# Side-chain changes in a minibinder against archaeal ribonuclease P protein component 1

The target was archaeal ribonuclease P protein component 1, or a domain of it, a subunit of the enzyme that matures the 5′ ends of tRNAs.

Target sequence: MEFNKKRLAISELIGLDVKIIESENRLNMGIKGKIIDETKNMFIIKTKETRKKIIKDQCVFEFKFNGKNIQINGKSLSVRPEERIKQR

Starting binder, 86 residues: SEADELLDEFVEVAKGLIEELKRVGGSKEEVERLERKGKVLLRLFSAEVSMLDVSDEERRRMFNRFMNLMRHEFFELLEEVRRRHQ

Predicted structure:
């Protein structure tokens, strides 16, 4: 089936390591792991122990790029990946 | 300004990716990894610019400046390297 190919092509964030550095839900503070799925409003993040469903709007995320860190407000990520690809 | 600081931050990260691409001699896997990082950087930049309190003209100008950097310095080089490896 070709569905995995389409999904991968439209979500560049799947597979990236991420850390939650601020959250309205304090239980999410400091969670780090790998993004394994994404919807408009949520990430699924795999930690060492479990999978966490994380509401983007509640969090500030940290992404690493070649030894540098970029902090991203999760509200800015609350759009479907395919919608942004079409606009670009 | 906040807009200038945002652009400077992302340009510095982009320059790091471009330098790494220039050093990579080689494996298809390393080129694909760098391509993915470049696409992520573009998405993250677009997301942050969309939230800035600036005019639509300034937002478009910022996006075009960063897109031109990435197109001409990163993605064109990436495609050339990819073609060399078939």
């Amino acid at each position: 089936m070709e569905f995995n190919k389409k999904r991968l092509a439209i979500s560049e964030l799947i597979g990236l390591d991420v850390k939650i550095i601020e959250s309205e839900n304090r239980l999410n503070m400091g969670i780090k792991g790998k993004i394994i799925d994404e919807t408009k409003n949520m990430f699924i993040i795999k930690t060492k122990e479990t999978r966490k469903k994380i509401i983007k709007d509640q969090c500030v995320f940290e992404f690493k790029f070649n030894g540098k860190n970029i902090q991203i407000n999760g509200k800015s990520l609350s759009v479907r990946p395919e919608e942004r690809i079409k606009q670009r | 300004s906040e807009a200038d600081e945002l652009l400077d931050e992302f340009v510095e990260v982009a320059k790091g990716l471009i330098e790494e691409l220039k050093r990579v001699g080689g494996s298809k896997e390393e080129v694909e990894r760098l391509e993915r990082k470049g696409k992520v950087l573009l998405r993250l930049f677009s997301a942050e610019v969309s939230m800035l309190d600036v005019s639509d003209e300034e937002r478009r100008r910022m996006f075009n400046r960063f897109m031109n950097l990435m197109r001409h310095e990163f993605f064109e080089l990436l495609e050339e390297v990819r073609r060399r490896h078939q």

The target site comprised a hydrophobic patch (L13, L16, F63, F65, I70, I72) and polar residues including E12, E38, N66, S76 and R84. The binder met it with helices 1 and 2. Each round altered the parent, meaning the best design up to that point. All structures and effects were computed, and none was confirmed by experiment.

## Round 1. L41→W and L44→Y

L41→W with L44→Y was predicted to render the binder far less potent at binding. In the parent's helix 2, L44 lay against target F63, F65 and I72, while L41 only grazed the patch. The variant could not be placed reliably. The larger rings may have crowded the interface, though neither was tested alone.

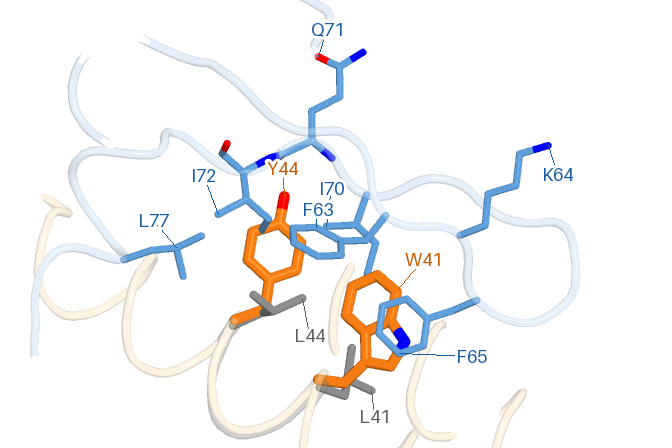
L44→Y and L41→W are overlaid on the parent's pose, with old side chains gray, new ones orange and target residues, including F63, F65 and I72, blue. Only one of the repeated predictions is pictured each time, with dashes for its possible hydrogen bonds; the discussion ignores those that don't recur across predictions.

## Round 2. R33→Q and S46→D

What R33→Q and S46→D produced was essentially unaltered predicted binding. Binder position 33 had no lasting contact in either form, and position 46 lost only a marginal one with target R84. Both helix 2 positions appeared peripheral, and the parent was retained.

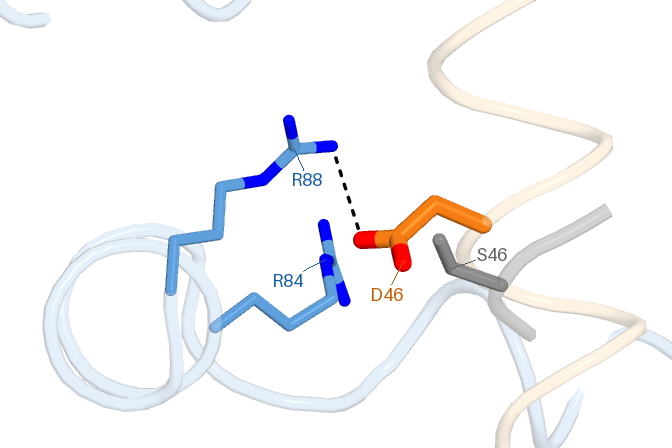
S46→D is shown with target R84 and R88.

## Round 3. S50→D

For S50→D, the prediction was little effect on binding. The new helix 2 aspartate formed a salt bridge with target K5, where serine had made no stable contact. However, the pose shifted and binder R36 lost its hydrogen bonds to the backbone of target E12 and I14. Gain and loss may have cancelled, and the change was not kept.

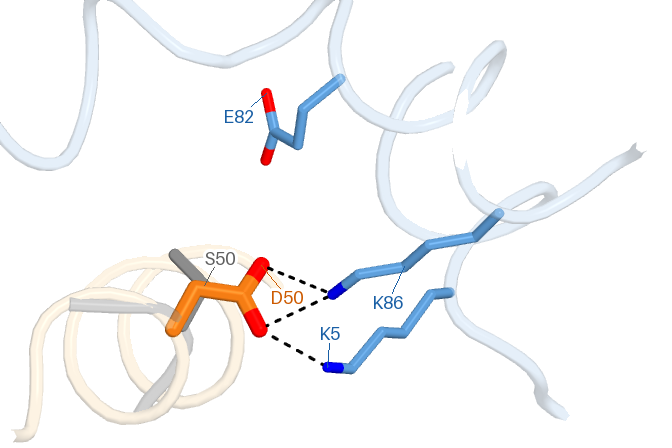
S50→D is shown with target K5, E82 and K86, the parent being overlaid on the new pose.

## Round 4. K39→Y and A47→G

Under K39→Y and A47→G, the interface was expected to become far stronger, and the variant became the parent. On helix 2, K39 had rested on target E12, whereas tyrosine spread across target F3, R7, I10 and S11. Glycine largely gave up alanine's contact with target S76. Binder E9, L17 and E20 also gained contacts with target I70, F65 and N66, respectively. The broad ring, a closer fit permitted by glycine, or both could have contributed.

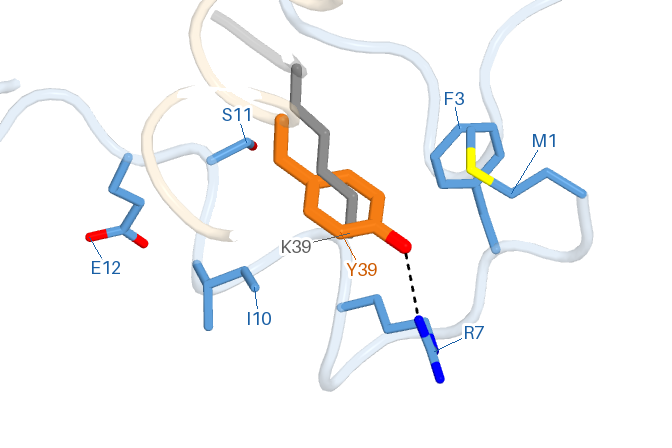
K39→Y is shown with target F3, R7, I10, S11 and E12.

## Round 5. V40→A

V40→A was predicted to render the binder more potent at binding, and was carried forward. This helix 2 valine had contacted target S11, L16 and F65; alanine sat against target E12 and F65. Binder R43 gained a salt bridge to target E12 and a hydrogen bond to the backbone of target L77, and binder L44 reached target L13. The smaller side chain probably let its neighbours settle closer, outweighing contacts lost by binder R36 and Y39.

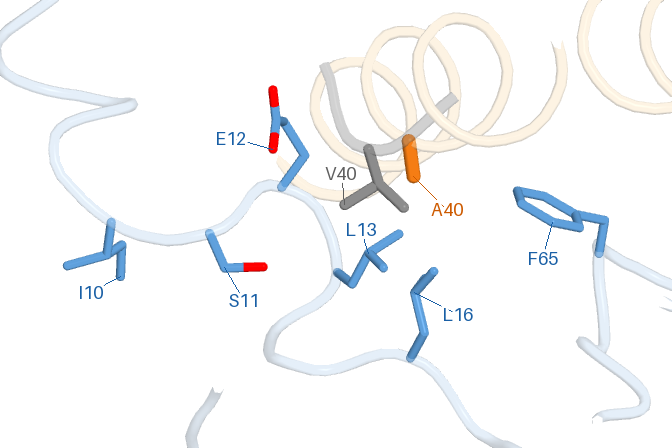
V40→A is shown with target S11, E12, L13, L16 and F65.

## Round 6. K37→E

What K37→E produced was far weaker modelled binding. The helix 2 lysine had lain along target L16 and F65 and hydrogen-bonded to target N66. No dependable pose emerged with glutamate, whose shorter chain may have brought a negative charge too near the hydrophobic patch.

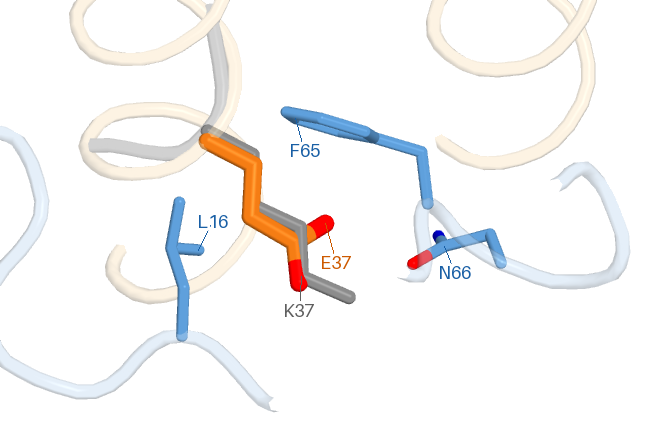
K37→E is overlaid on the parent's pose beside target L16, F65 and N66.

## Round 7. E9→Q, K37→Q and S50→D

For E9→Q, K37→Q and S50→D, the prediction was enhanced binding, and all three entered the parent. Binder Q37 kept lysine's contact with target F65 but not those with L16 and N66. On helix 1, position 9 loosened its contact with target I70, while binder position 50 had no stable partner before or after. These contacts did not explain the gain, but they suggested that round 6 had suffered from the added acid more than from losing lysine.

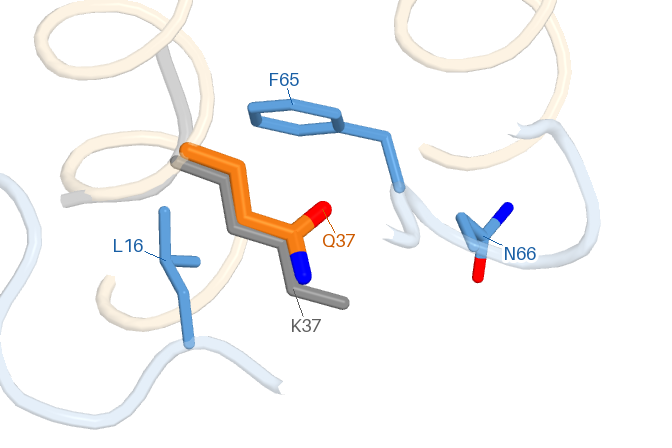
K37→Q is shown with target L16, F65 and N66.

## Round 8. L41→W, R43→D and M67→Y

Under L41→W, R43→D and M67→Y, the interface was expected to become far weaker, and the binder's placement was uncertain. On helix 2, R43 had formed salt bridges with target E12 and E38, acids likely to repel aspartate. Tryptophan may also have fitted poorly where L41 had met target F65. Binder M67, on helix 3, had lain outside the interface.

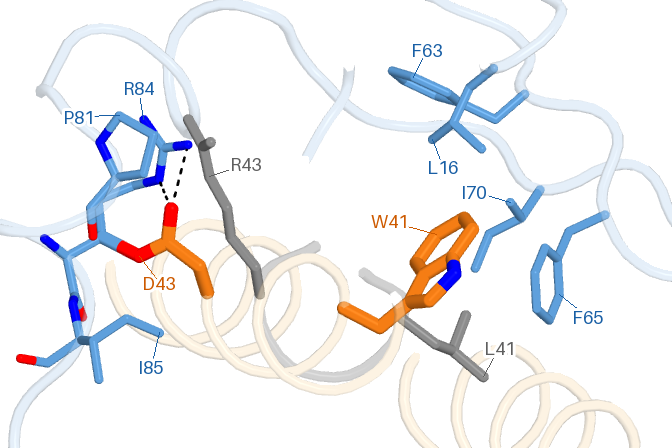
R43→D and L41→W are shown with target F63, F65, I70 and R84.

## Round 9. R33→E, A40→I and E48→M

R33→E, A40→I and E48→M were predicted to render the binder far less potent at binding. On helix 2, E48 had rested on target I72 and hydrogen-bonded to target S76 and the N73 backbone; methionine lost that bonding. Binder I40 kept contact with target F65 but not E12, and position 33 lost a glancing contact with target N66. Missing hydrogen bonds and renewed bulk at position 40 were both plausible causes, and new contacts by binder Y39 and S46 did not compensate.

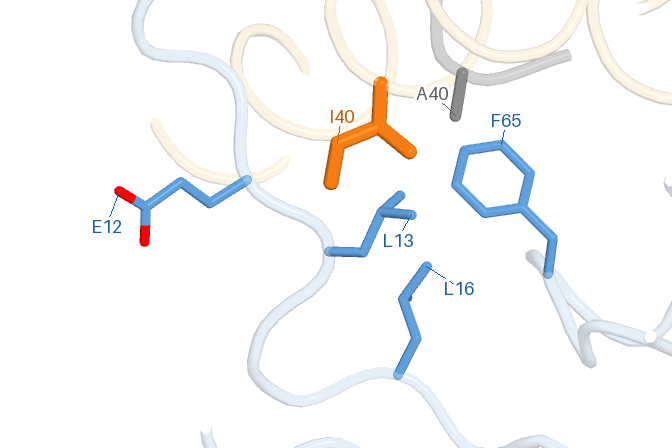
A40→I is shown with target E12, L13, L16 and F65.

## Round 10. Y39→N, R43→Y and F63→Y

What Y39→N, R43→Y and F63→Y in the binder produced was weaker predicted binding. Y43 leaned on target R84 but lacked arginine's salt bridges and hydrogen bonds, a likely source of the decline. Binder N39 contacted target E12, which Y39 had by then only brushed, and Y63 on helix 3 newly reached target R88.

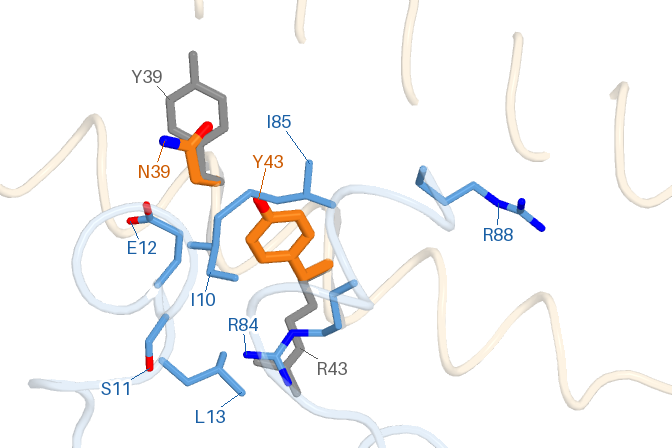
R43→Y and Y39→N are shown with target S11, E12, L13 and R84.

## Round 11. R36→Y, L44→Y and M67→Y

For R36→Y, L44→Y and M67→Y, the prediction was greatly reduced binding, with no trustworthy pose. Binder L44 had nestled among target L13, F63, F65 and I72, whereas binder R36 had only skimmed target E12 and M67 had no stable partner. As in round 1, a bulky, hydroxyl-bearing ring at position 44 was a plausible but unisolated cause.

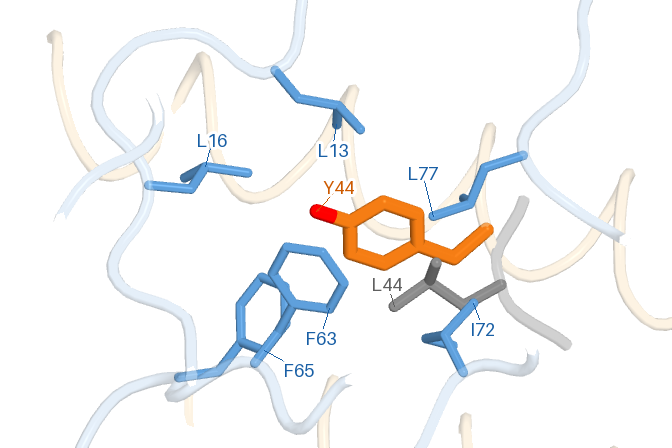
L44→Y is shown with target L13, F63, F65 and I72.

## Round 12. K28→E

Under K28→E, the interface was expected to become neither stronger nor weaker, and the parent stayed. Neither side chain at this helix 2 position engaged the target, which probably explained why charge reversal was tolerated.

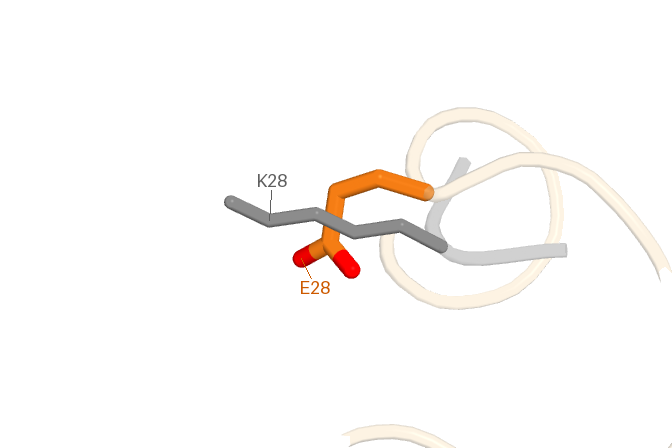
K28→E is shown with no target residue near enough to be drawn.

## Round 13. Q9→V, Y39→K and E48→Y

Q9→V, Y39→K and E48→Y were predicted to render the binder far less potent at binding. Binder Y48 merely grazed target I72 and S76, without glutamate's hydrogen bonds. Position 9 remained marginal, and position 39 lost its faint contact with target E12. Binder L41 also left target F65, although V13 gained target K68. Together with round 9, this implicated position 48 without isolating it.

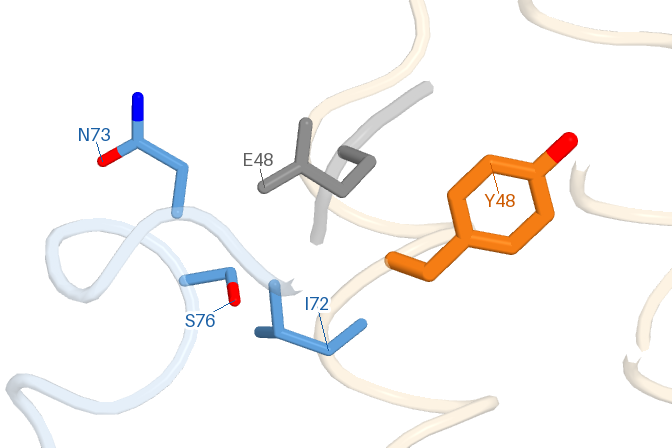
E48→Y is shown with target I72, N73 and S76.

## Round 14. F10→S, R36→Y and L41→E

What F10→S, R36→Y and L41→E produced was far weaker computed binding, with no well-defined complex. F10 on helix 1 had covered target I70 and I72, and L41 had met target F65, while binder R36 had been marginal. A small polar residue and an acid were probably poor partners for this hydrophobic surface.

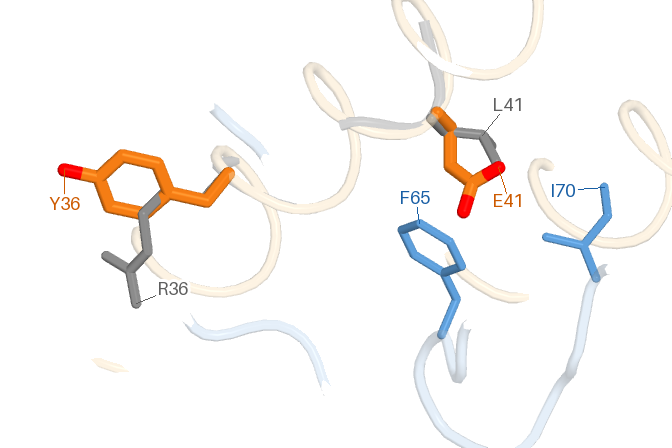
R36→Y and L41→E are overlaid on the parent's pose with target F65 and I70.

## Round 15. V13→Q and L44→V

For V13→Q and L44→V, the prediction was sharply reduced binding, and the pose was unresolved. V13 on helix 1 had contacted target F65 and I70, an unpromising setting for a polar amide. Valine at binder position 44 may also have been too short to fill leucine's place among target L13, F63, F65 and I72.

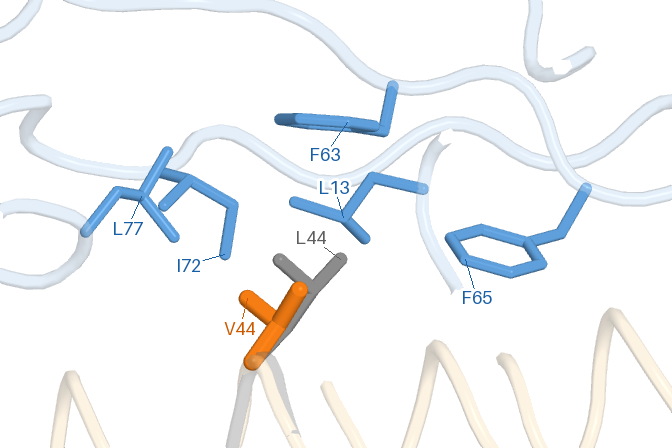
L44→V is overlaid on the parent's pose with target L13, F63, F65 and I72.

## Round 16. G16→S and R43→Y

Under G16→S and R43→Y, the interface was expected to become weaker. On helix 1, serine hydrogen-bonded to target N66 and rested on target K68, which glycine had scarcely reached. Binder Y43 contacted target L13 and hydrogen-bonded to target R84, but the salt bridges to target E12 and E38 were gone. Their loss apparently outweighed the new bonds.

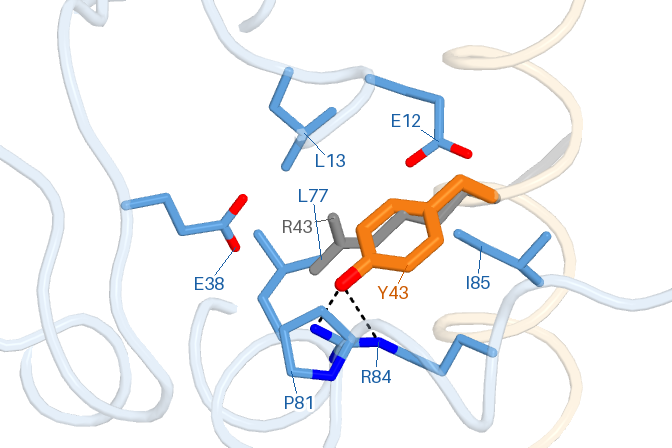
R43→Y is shown with target E12, L13, E38 and R84.

## Round 17. L17→V, A40→V and L44→V

L17→V, A40→V and L44→V were predicted to render the binder far less potent at binding, and gave no reliable placement. L17 on helix 1 had only brushed target F65 and N66. The likelier causes were the reversal of round 5 and the shortening of L44 within the hydrophobic patch.

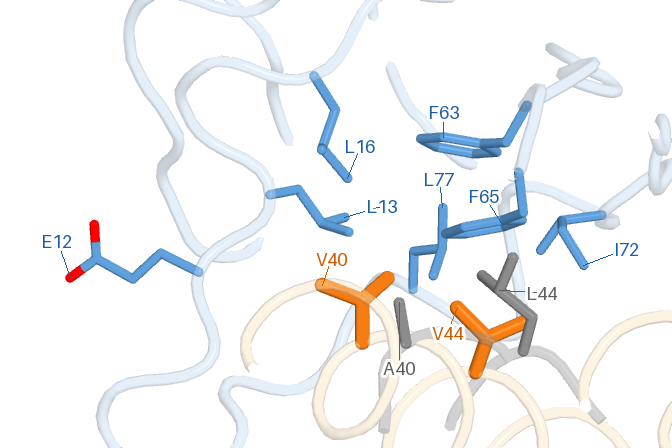
L44→V and A40→V are shown with target E12, L13, F63, F65 and I72.

## Round 18. R43→W

What R43→W produced was weaker predicted binding. Tryptophan lay against target P81, R84 and I85, but lost arginine's salt bridges to target E12 and E38 and hydrogen bonds to target S11 and the L77 backbone. This single change suggested that aromatic packing could not replace the polar network, even though arginine sat near the like charges of target K56 and R84.

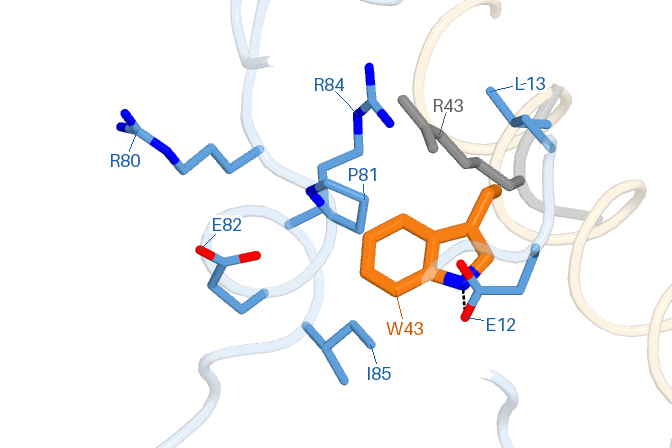
R43→W is shown with target E12, P81, R84 and I85.

## Final design

The best design came from round 7 and was predicted to bind far better than the start. It carried E9→Q, K37→Q, K39→Y, V40→A, A47→G and S50→D.

Final sequence: SEADELLDQFVEVAKGLIEELKRVGGSKEEVERLERQGYALLRLFSGEVDMLDVSDEERRRMFNRFMNLMRHEFFELLEEVRRRHQ

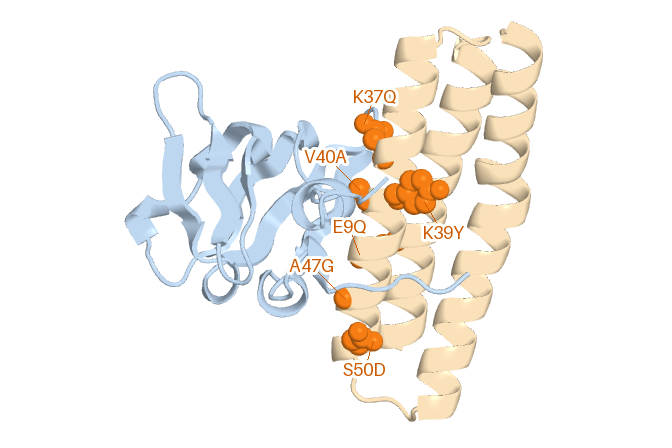
The final complex is shown with the target pale blue, the binder pale orange and side chains differing from the start as orange spheres.

## What the target wants from a binder

The predictions favored hydrophobic residues at binder F10, V13, L41 and L44, covering target L13, F63, F65, I70 and I72. Beside them, position 40 did best with a small alanine. Around this core, they favored binder R43 pairing with target E12 and E38, and probably binder E48 hydrogen-bonding to target N73 and S76. Binder M51 covered target N73, K75 and S76, and binder E12 paired with target K68, though neither was varied. Binder Y39 with G47, and Q37 with Q9 and D50, were supported as groups only.

The predictions disfavored an acid at binder position 37 and aromatic or acidic replacements for R43. Every variant that resized L44, enlarged L41, replaced E48 or put polar residues in the hydrophobic core also fared far worse, although those changes were always tested in combination.